The target is a cupin domain-containing protein from a Deltaproteobacteria bacterium; the sequence here may be one domain of it.

Target sequence: MVKYLVEQEVKGDVFPEPFARTIKHLASPQTLGTQKIWLGIDEIQPHNSSNGHAHGGQEEVFFFLSGQGQVKLNEEEIEVGPGYCVFCPMGSFHQVINPGETILRFVAVVSPPFTPEGFGSSHGKTRKG

The site combines β-strands, their neighbouring loops and a short helical stretch, with a mix of aromatic, aliphatic and charged side chains. The binder is a 63-residue minibinder with three helices.

Starting binder: RRSRAFREAIREFRREVEALARERGDEDLEPAFEVFLEQAEDMDPDELRRRFQLFILAMLFYN

In silico complex, binder last:
């Protein structure tokens, strides 16, 4: 049986300022049942950005659909726009920044997907208080 | 109209969000949860839990 979504029918998670953006989960273990891939749509509002952080165990790819912006990758920064494909290796710090006046819209792919297991069942093996 | 199961799930989720926000010092998590609640108004309990899981993953990881 073919499993699919129509992106425009998906409701996304909406973040507040200064990180105002929408993230739509399209392909994931929780949606289409993928095992190795998370794929979503991110739409960053004018003058907002993603939270910058690093993923120790995941690699990420951005593919830009519309708008203009910047990607910070570790100590480097590049200008991005439609058709740009940016690879963020495992362990890299990355942040997507929209300094402009239109929505910056792109596909994000993460592999492997994050799991809620360490989270939903986390009783903490943290030894330090 | 909201069922008992729906209301109980929302209470559970709010407690979890509040705990995560406090633990991580994340001031954005609670405002984002209010937007999640607006989207969740018509969901049944099983769909609601899956959607909450996706919300948390987005807020903490898919950035």

All structures and effects on binding come from computational prediction, and none is measured. Each variant is built on and compared with the reference, the best design up to that point.

The first mutation is Asp28 to Tyr, in the binder's second helix, where the aspartate rests against target Pro16. The predicted verdict is strongly beneficial, and this variant becomes the reference. Tyr28 lies against target Phe15, Pro16, Pro18 and Phe19 and hydrogen bonds to the Pro16 backbone. A broad aromatic ring probably suits this run of prolines and phenylalanines much better than a short, charged side chain.

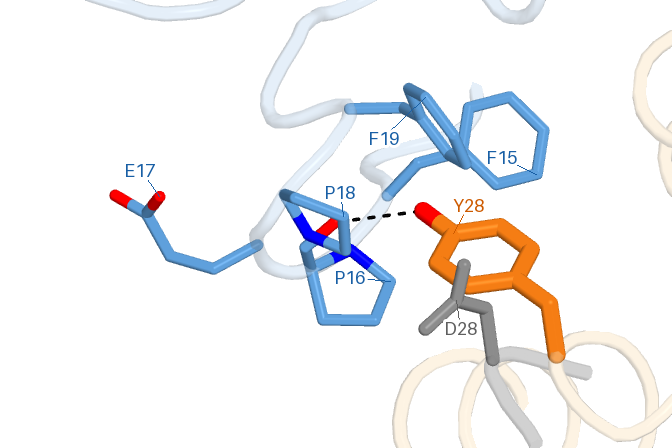
Asp28 to Tyr beside target Phe15, Pro16, Pro18 and Phe19, with the old side chain in gray, the new one in orange and target residues in blue. Dashes in these pictures mark polar contacts in a single prediction; the description keeps to bonds found in a majority of the models.

Binder Leu60, in the third helix, only grazes target His53. Introduced into the reference, Leu60 to Lys produces a large predicted loss in binding, so leucine stays. The lysine reaches target Phe119, but this presumably puts a charge in surroundings better suited to a nonpolar group.

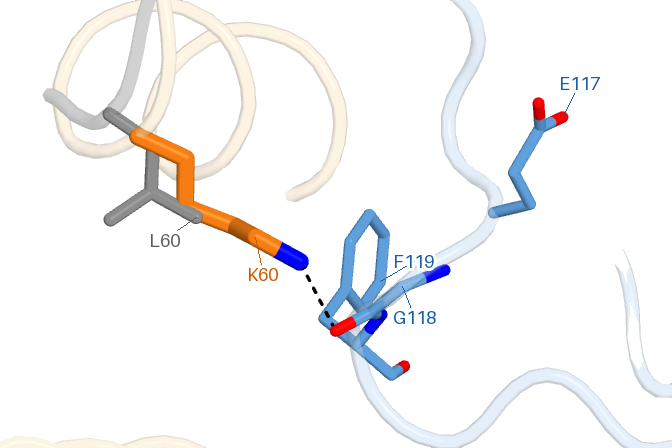
Leu60 to Lys, near target Glu117, Gly118 and Phe119.

Leu54 to Met and Phe61 to Gly come together in the third helix. Leu54 touches target His25 and Gln30 and makes a backbone hydrogen bond to His25; Phe61 touches target Phe114 and makes a backbone hydrogen bond to target His55. The predicted affinity of this variant, set against the reference, comes out ahead, and both mutations are carried forward. Met54 keeps the leucine's contacts and adds target Thr31, while Gly61 gives up Phe114 but holds the bond to His55. Longer reach at 54 or less bulk at 61 could be responsible; this variant cannot separate them.

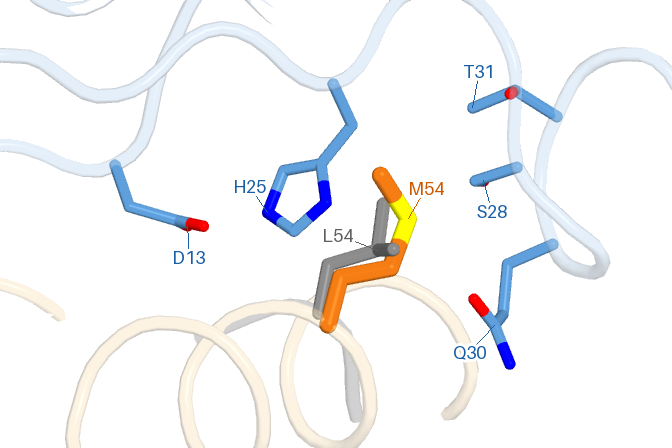
Leu54 to Met, among target Asp13, His25, Gln30 and Thr31.

Binder Pro31, in the second helix, lightly brushes target Pro16. With Pro31 to Arg, binding is expected to stay level with the reference, which keeps its proline. Arg31 hydrogen bonds to the backbone of target Glu17, while binder Tyr28 loses touch with target Phe15. The changes may offset each other, or the new bond may be too exposed to water to add much.

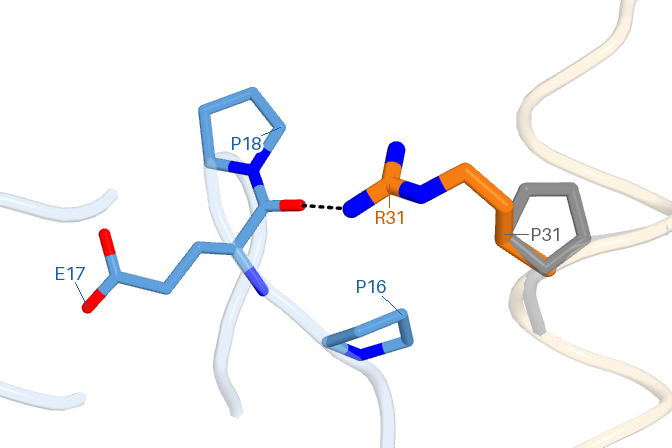
Pro31 to Arg, alongside target Pro16, Glu17 and Pro18.

Here Gln53 to Arg is examined, at a third-helix position that leans on target Pro116. Predicted binding is diminished by it, and it is dropped. The arginine finds no stable partner on the target. Losing the proline contact is a likely cost, and a positive charge may also sit poorly near target Arg127.

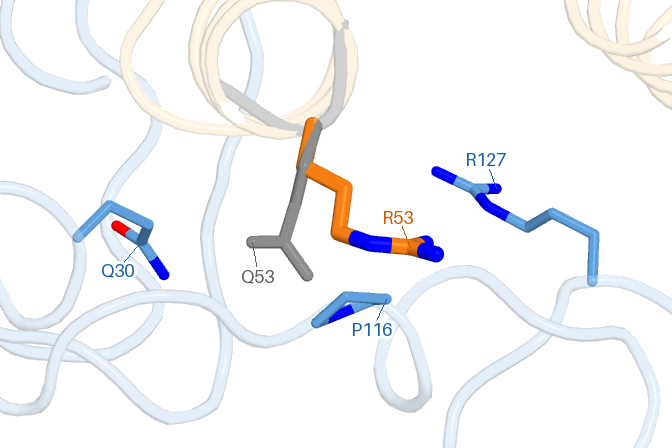
Gln53 to Arg, with target Gln30, Pro116 and Arg127.

Gly61 to Tyr places a ring where the binder has only a backbone hydrogen bond to target His55. The prediction judges it detrimental, and glycine stays. Tyr61 touches target Phe114 and makes backbone hydrogen bonds to both His53 and His55 of the target. The added contacts do not explain the loss, though fitting a large ring here may carry a cost of its own.

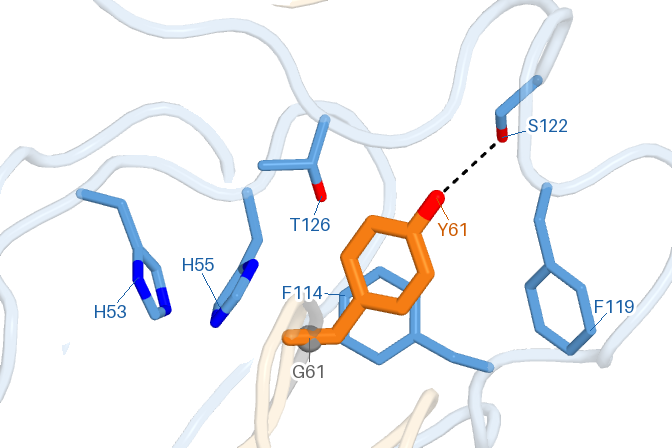
Gly61 to Tyr, near target His53, His55, Phe114 and Phe119.

The binder's terminal Asn63 lies against target Arg21, hydrogen bonds to it, and pairs backbone to backbone with target Asn51. In the reference, Asn63 to Gly produces no net change in predicted binding and is not adopted. Gly63 makes a backbone hydrogen bond to target Glu60, and the backbone of binder Tyr62 picks up Arg21. The chain end seems able to trade one set of polar contacts for another.

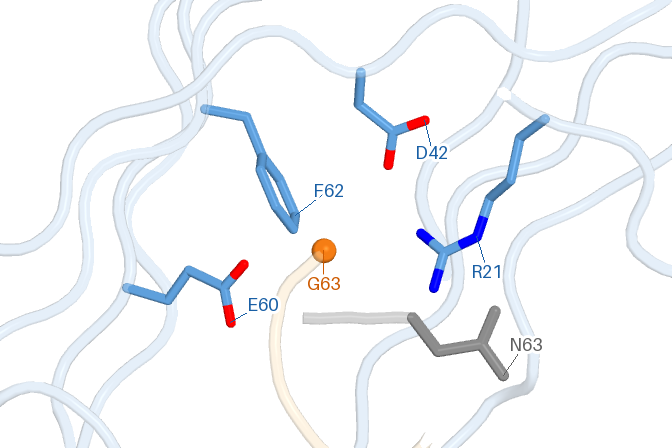
Asn63 to Gly, with the old binder laid onto the new pose, near target Arg21, Asp42 and Glu60.

Gln53 to Asp returns to the binder residue resting on target Pro116. Its modelled affinity comes out even with the reference, so glutamine remains. Asp53 preserves the Pro116 contact. Taken with the arginine variant, this suggests that holding that contact or avoiding positive charge matters, while negative charge brings no clear gain.

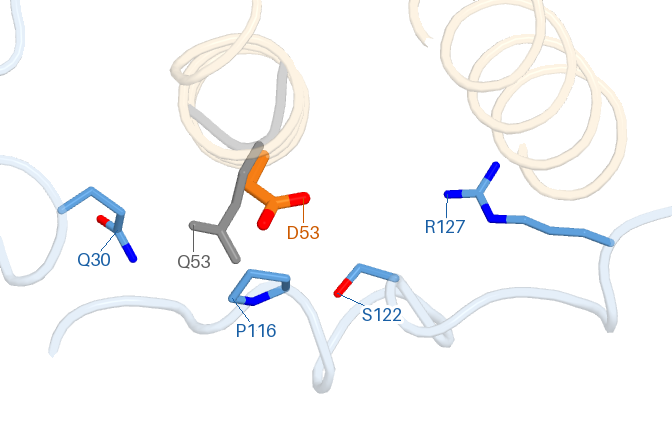
Gln53 to Asp, with target Gln30, Pro116 and Arg127.

Binder Arg51, in the third helix, forms a salt bridge with target Asp13. Once Arg51 becomes Asn, binding is expected to fall sharply, and the arginine is retained. Short and neutral, Asn51 makes no lasting target contact. Binder Tyr28 also loses target Phe15 and its hydrogen bond to the Pro16 backbone, so the salt bridge may help seat the binder along this whole stretch.

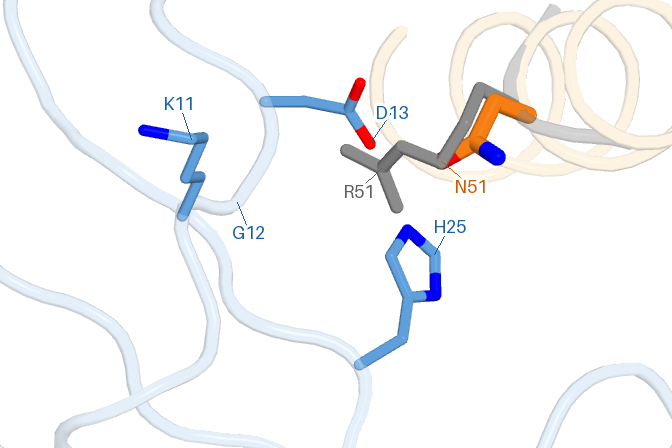
Arg51 to Asn, facing target Lys11, Gly12, Asp13 and His25.

Next Glu23 to Lys and Arg50 to Phe are examined together. Glu23, in the binder's first helix, just skims target Gly120, and Arg50, in the third, hydrogen bonds to the backbone of target Gln30. Predicted binding is greatly diminished, and neither is kept. Lys23 has no settled contact, while Phe50 lies against target His25 and Gln30 but cannot donate the arginine's hydrogen bond. The binder shifts, and its Tyr28 comes away from target Phe15 and Pro16. Either mutation could be the cause.

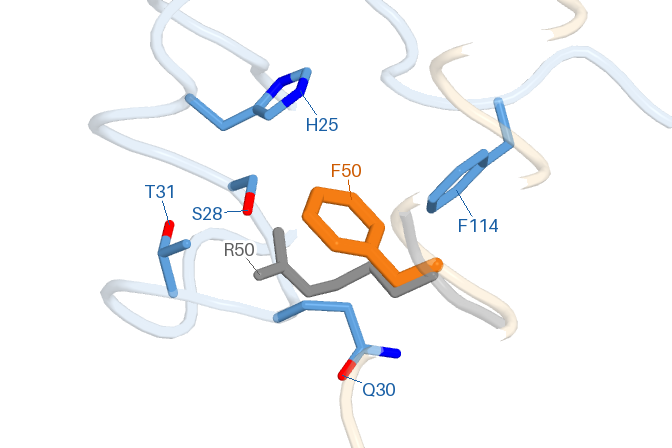
Arg50 to Phe, with the old binder laid onto the new pose, near target His25, Gln30 and Thr31.

Phe55 to Leu alters a third-helix residue whose ring meets target Phe15. The computed verdict is strongly detrimental, and the reference stands. Leu55 touches target Asp13 instead. Binder Tyr28 loses Phe15 and its bond to the target Pro16 backbone, and binder Ala58 loses target Ile23. Hydrophobicity alone appears insufficient; the ring's size and flat face probably support the packing around it.

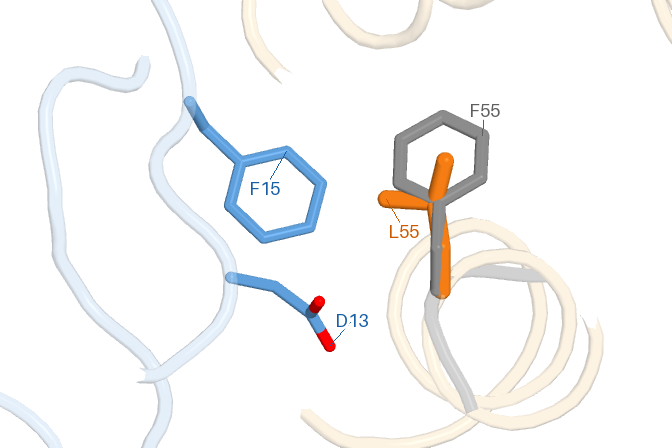
Phe55 to Leu, beside target Asp13 and Phe15.

Binder Ala58, in the third helix, nestles among target Asp13, Phe15 and Ile23. Introducing Ala58 to Arg produces a large loss in predicted binding, so alanine stays. The prediction cannot place this variant on the target with confidence, leaving no contacts to interpret. A space that fits a methyl group is probably too tight for arginine, even with an aspartate nearby.

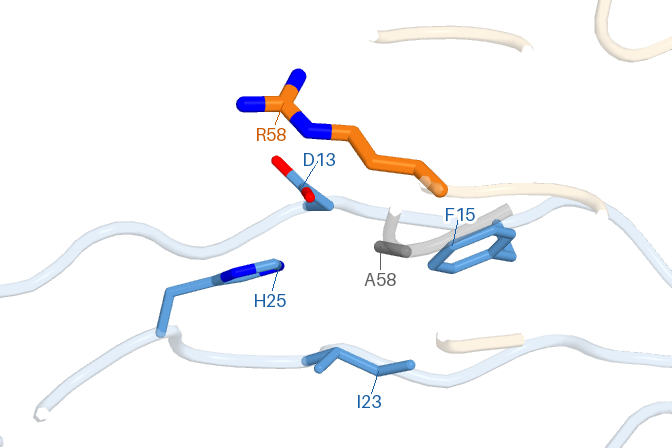
Ala58 to Arg, among target Asp13, Phe15, Ile23 and His25.

Gly61 to Met puts a flexible nonpolar side chain on the binder residue whose backbone bonds to target His55. The predicted affinity comes out far behind the reference, and the mutation is discarded. Met61 touches target Phe114, but the His55 bond disappears and the binder moves. Binder Met54 loses its backbone bond to target His25, and binder Leu57 leaves target Phe119. As with tyrosine, bulk here seems to cost more than touching Phe114 returns.

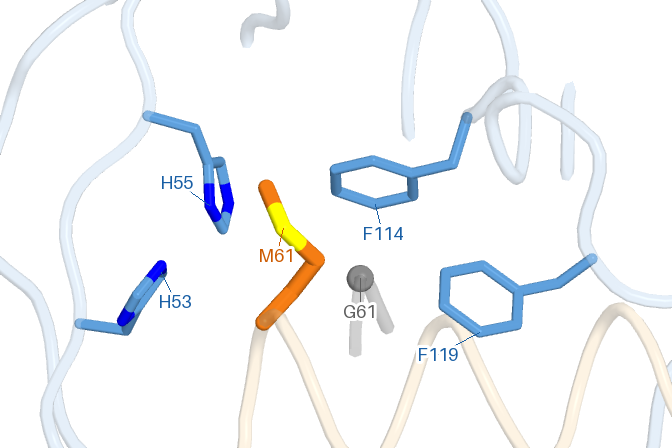
Gly61 to Met, near target His53, His55, Phe114 and Phe119.

Binder Tyr62, at the end of the third helix, sits among target His25, Trp38, Val110 and Phe114 and hydrogen bonds to the Phe114 backbone. With Tyr62 to Phe, binding is expected to decrease, and tyrosine is kept. The new ring still meets Trp38, Val110 and Phe114, and gains target Ile23 and a backbone bond to target Arg21. However, the His25 contact and the Phe114 hydrogen bond are gone, suggesting that the hydroxyl fixes the ring in its pocket.

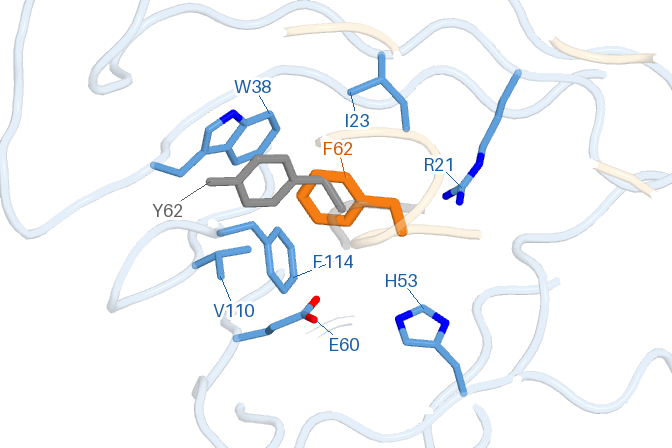
Tyr62 to Phe, among target Arg21, Ile23, Trp38, Val110 and Phe114.

Here Phe55 to Lys is examined, again at the binder ring that meets target Phe15. Modelled binding is much diminished, and phenylalanine remains. Lys55 touches target Asp13 and Phe15 and hydrogen bonds to the target Val14 backbone, but binder Tyr28 loses its hold on Phe15 and Pro16. Both replacements at 55 unsettle Tyr28, which suggests that the two aromatic residues work together.

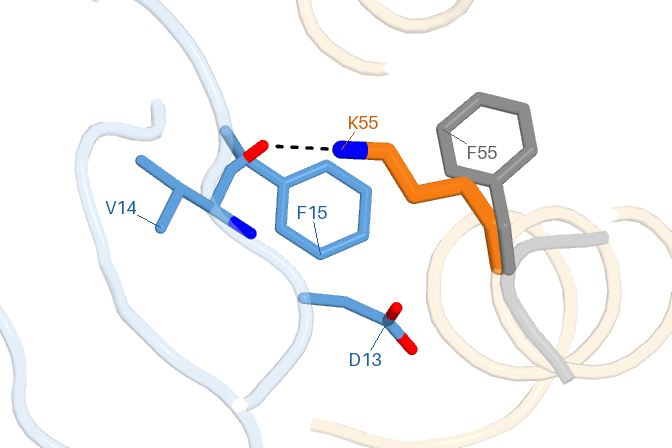
Phe55 to Lys, beside target Asp13, Val14 and Phe15.

Glu12 to Tyr is paired with Gly61 to Met. Glu12, in the binder's first helix, touches target Gly129, and Gly61 has its backbone bond to target His55. The predicted verdict is strongly detrimental, and the reference is unchanged. Tyr12 makes no consistent target contact. Met61 meets target Trp38 and Phe114, with backbone bonds to target His53 and His55, yet the binder shifts and its Arg50 loses the bond to target Gln30. Met61 alone already gives a large predicted loss, so the effect of Tyr12 remains unclear.

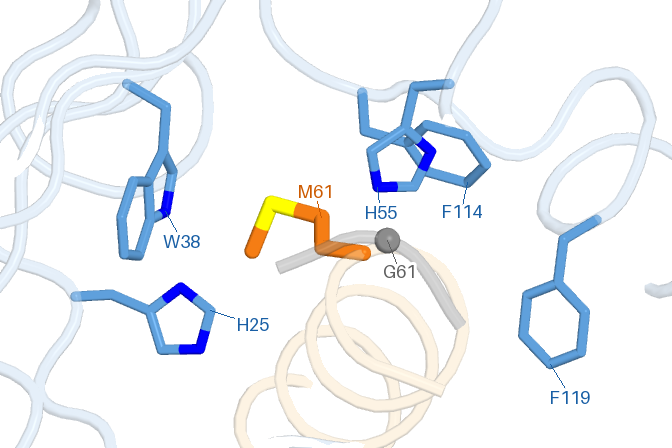
Gly61 to Met in the double variant, near target His25, Trp38, His55 and Phe114.

The best design overall carries Asp28 to Tyr, Leu54 to Met and Phe61 to Gly. It is predicted to bind far better than the starting binder, and its interface is modelled with confidence.

Final binder: RRSRAFREAIREFRREVEALARERGDEYLEPAFEVFLEQAEDMDPDELRRRFQMFILAMLGYN

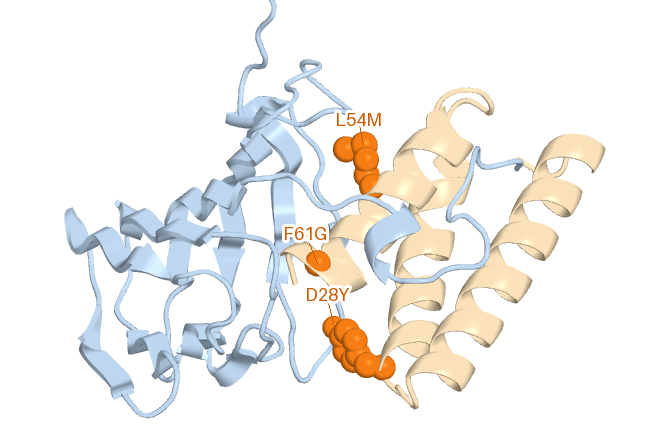
The final complex, with the target in pale blue, the binder in pale orange and the side chains that differ from the start as orange spheres.

For this target, the predictions favor a binder anchored by three aromatic residues. A tyrosine at binder position 28 covers the target from Phe15 to Phe19 and bonds to the Pro16 backbone. A phenylalanine at 55 meets target Phe15, and a tyrosine at 62 sits by target Trp38 and Val110 with its hydroxyl available to the Phe114 backbone. An arginine at 51 pairs with target Asp13.

Around these anchors, the predictions favor small residues at binder positions 58 and 61, and leucine at 60, which lies against target Phe119 in the final design. Met54 and Arg50 engage the target around Gln30, and Leu57 spans target Phe114 to Phe119, though none of these three is tested alone. Positions 31 and 63 tolerate the replacements tried, and 53 accepts glutamine or aspartate. The changes to avoid are positive charge at 53, 55, 58 or 60, bulk at 61, and loss of the ring at 55, the hydroxyl at 62 or the salt bridge at 51. Extra contacts at one position do not improve predicted binding when they come at the expense of these anchors.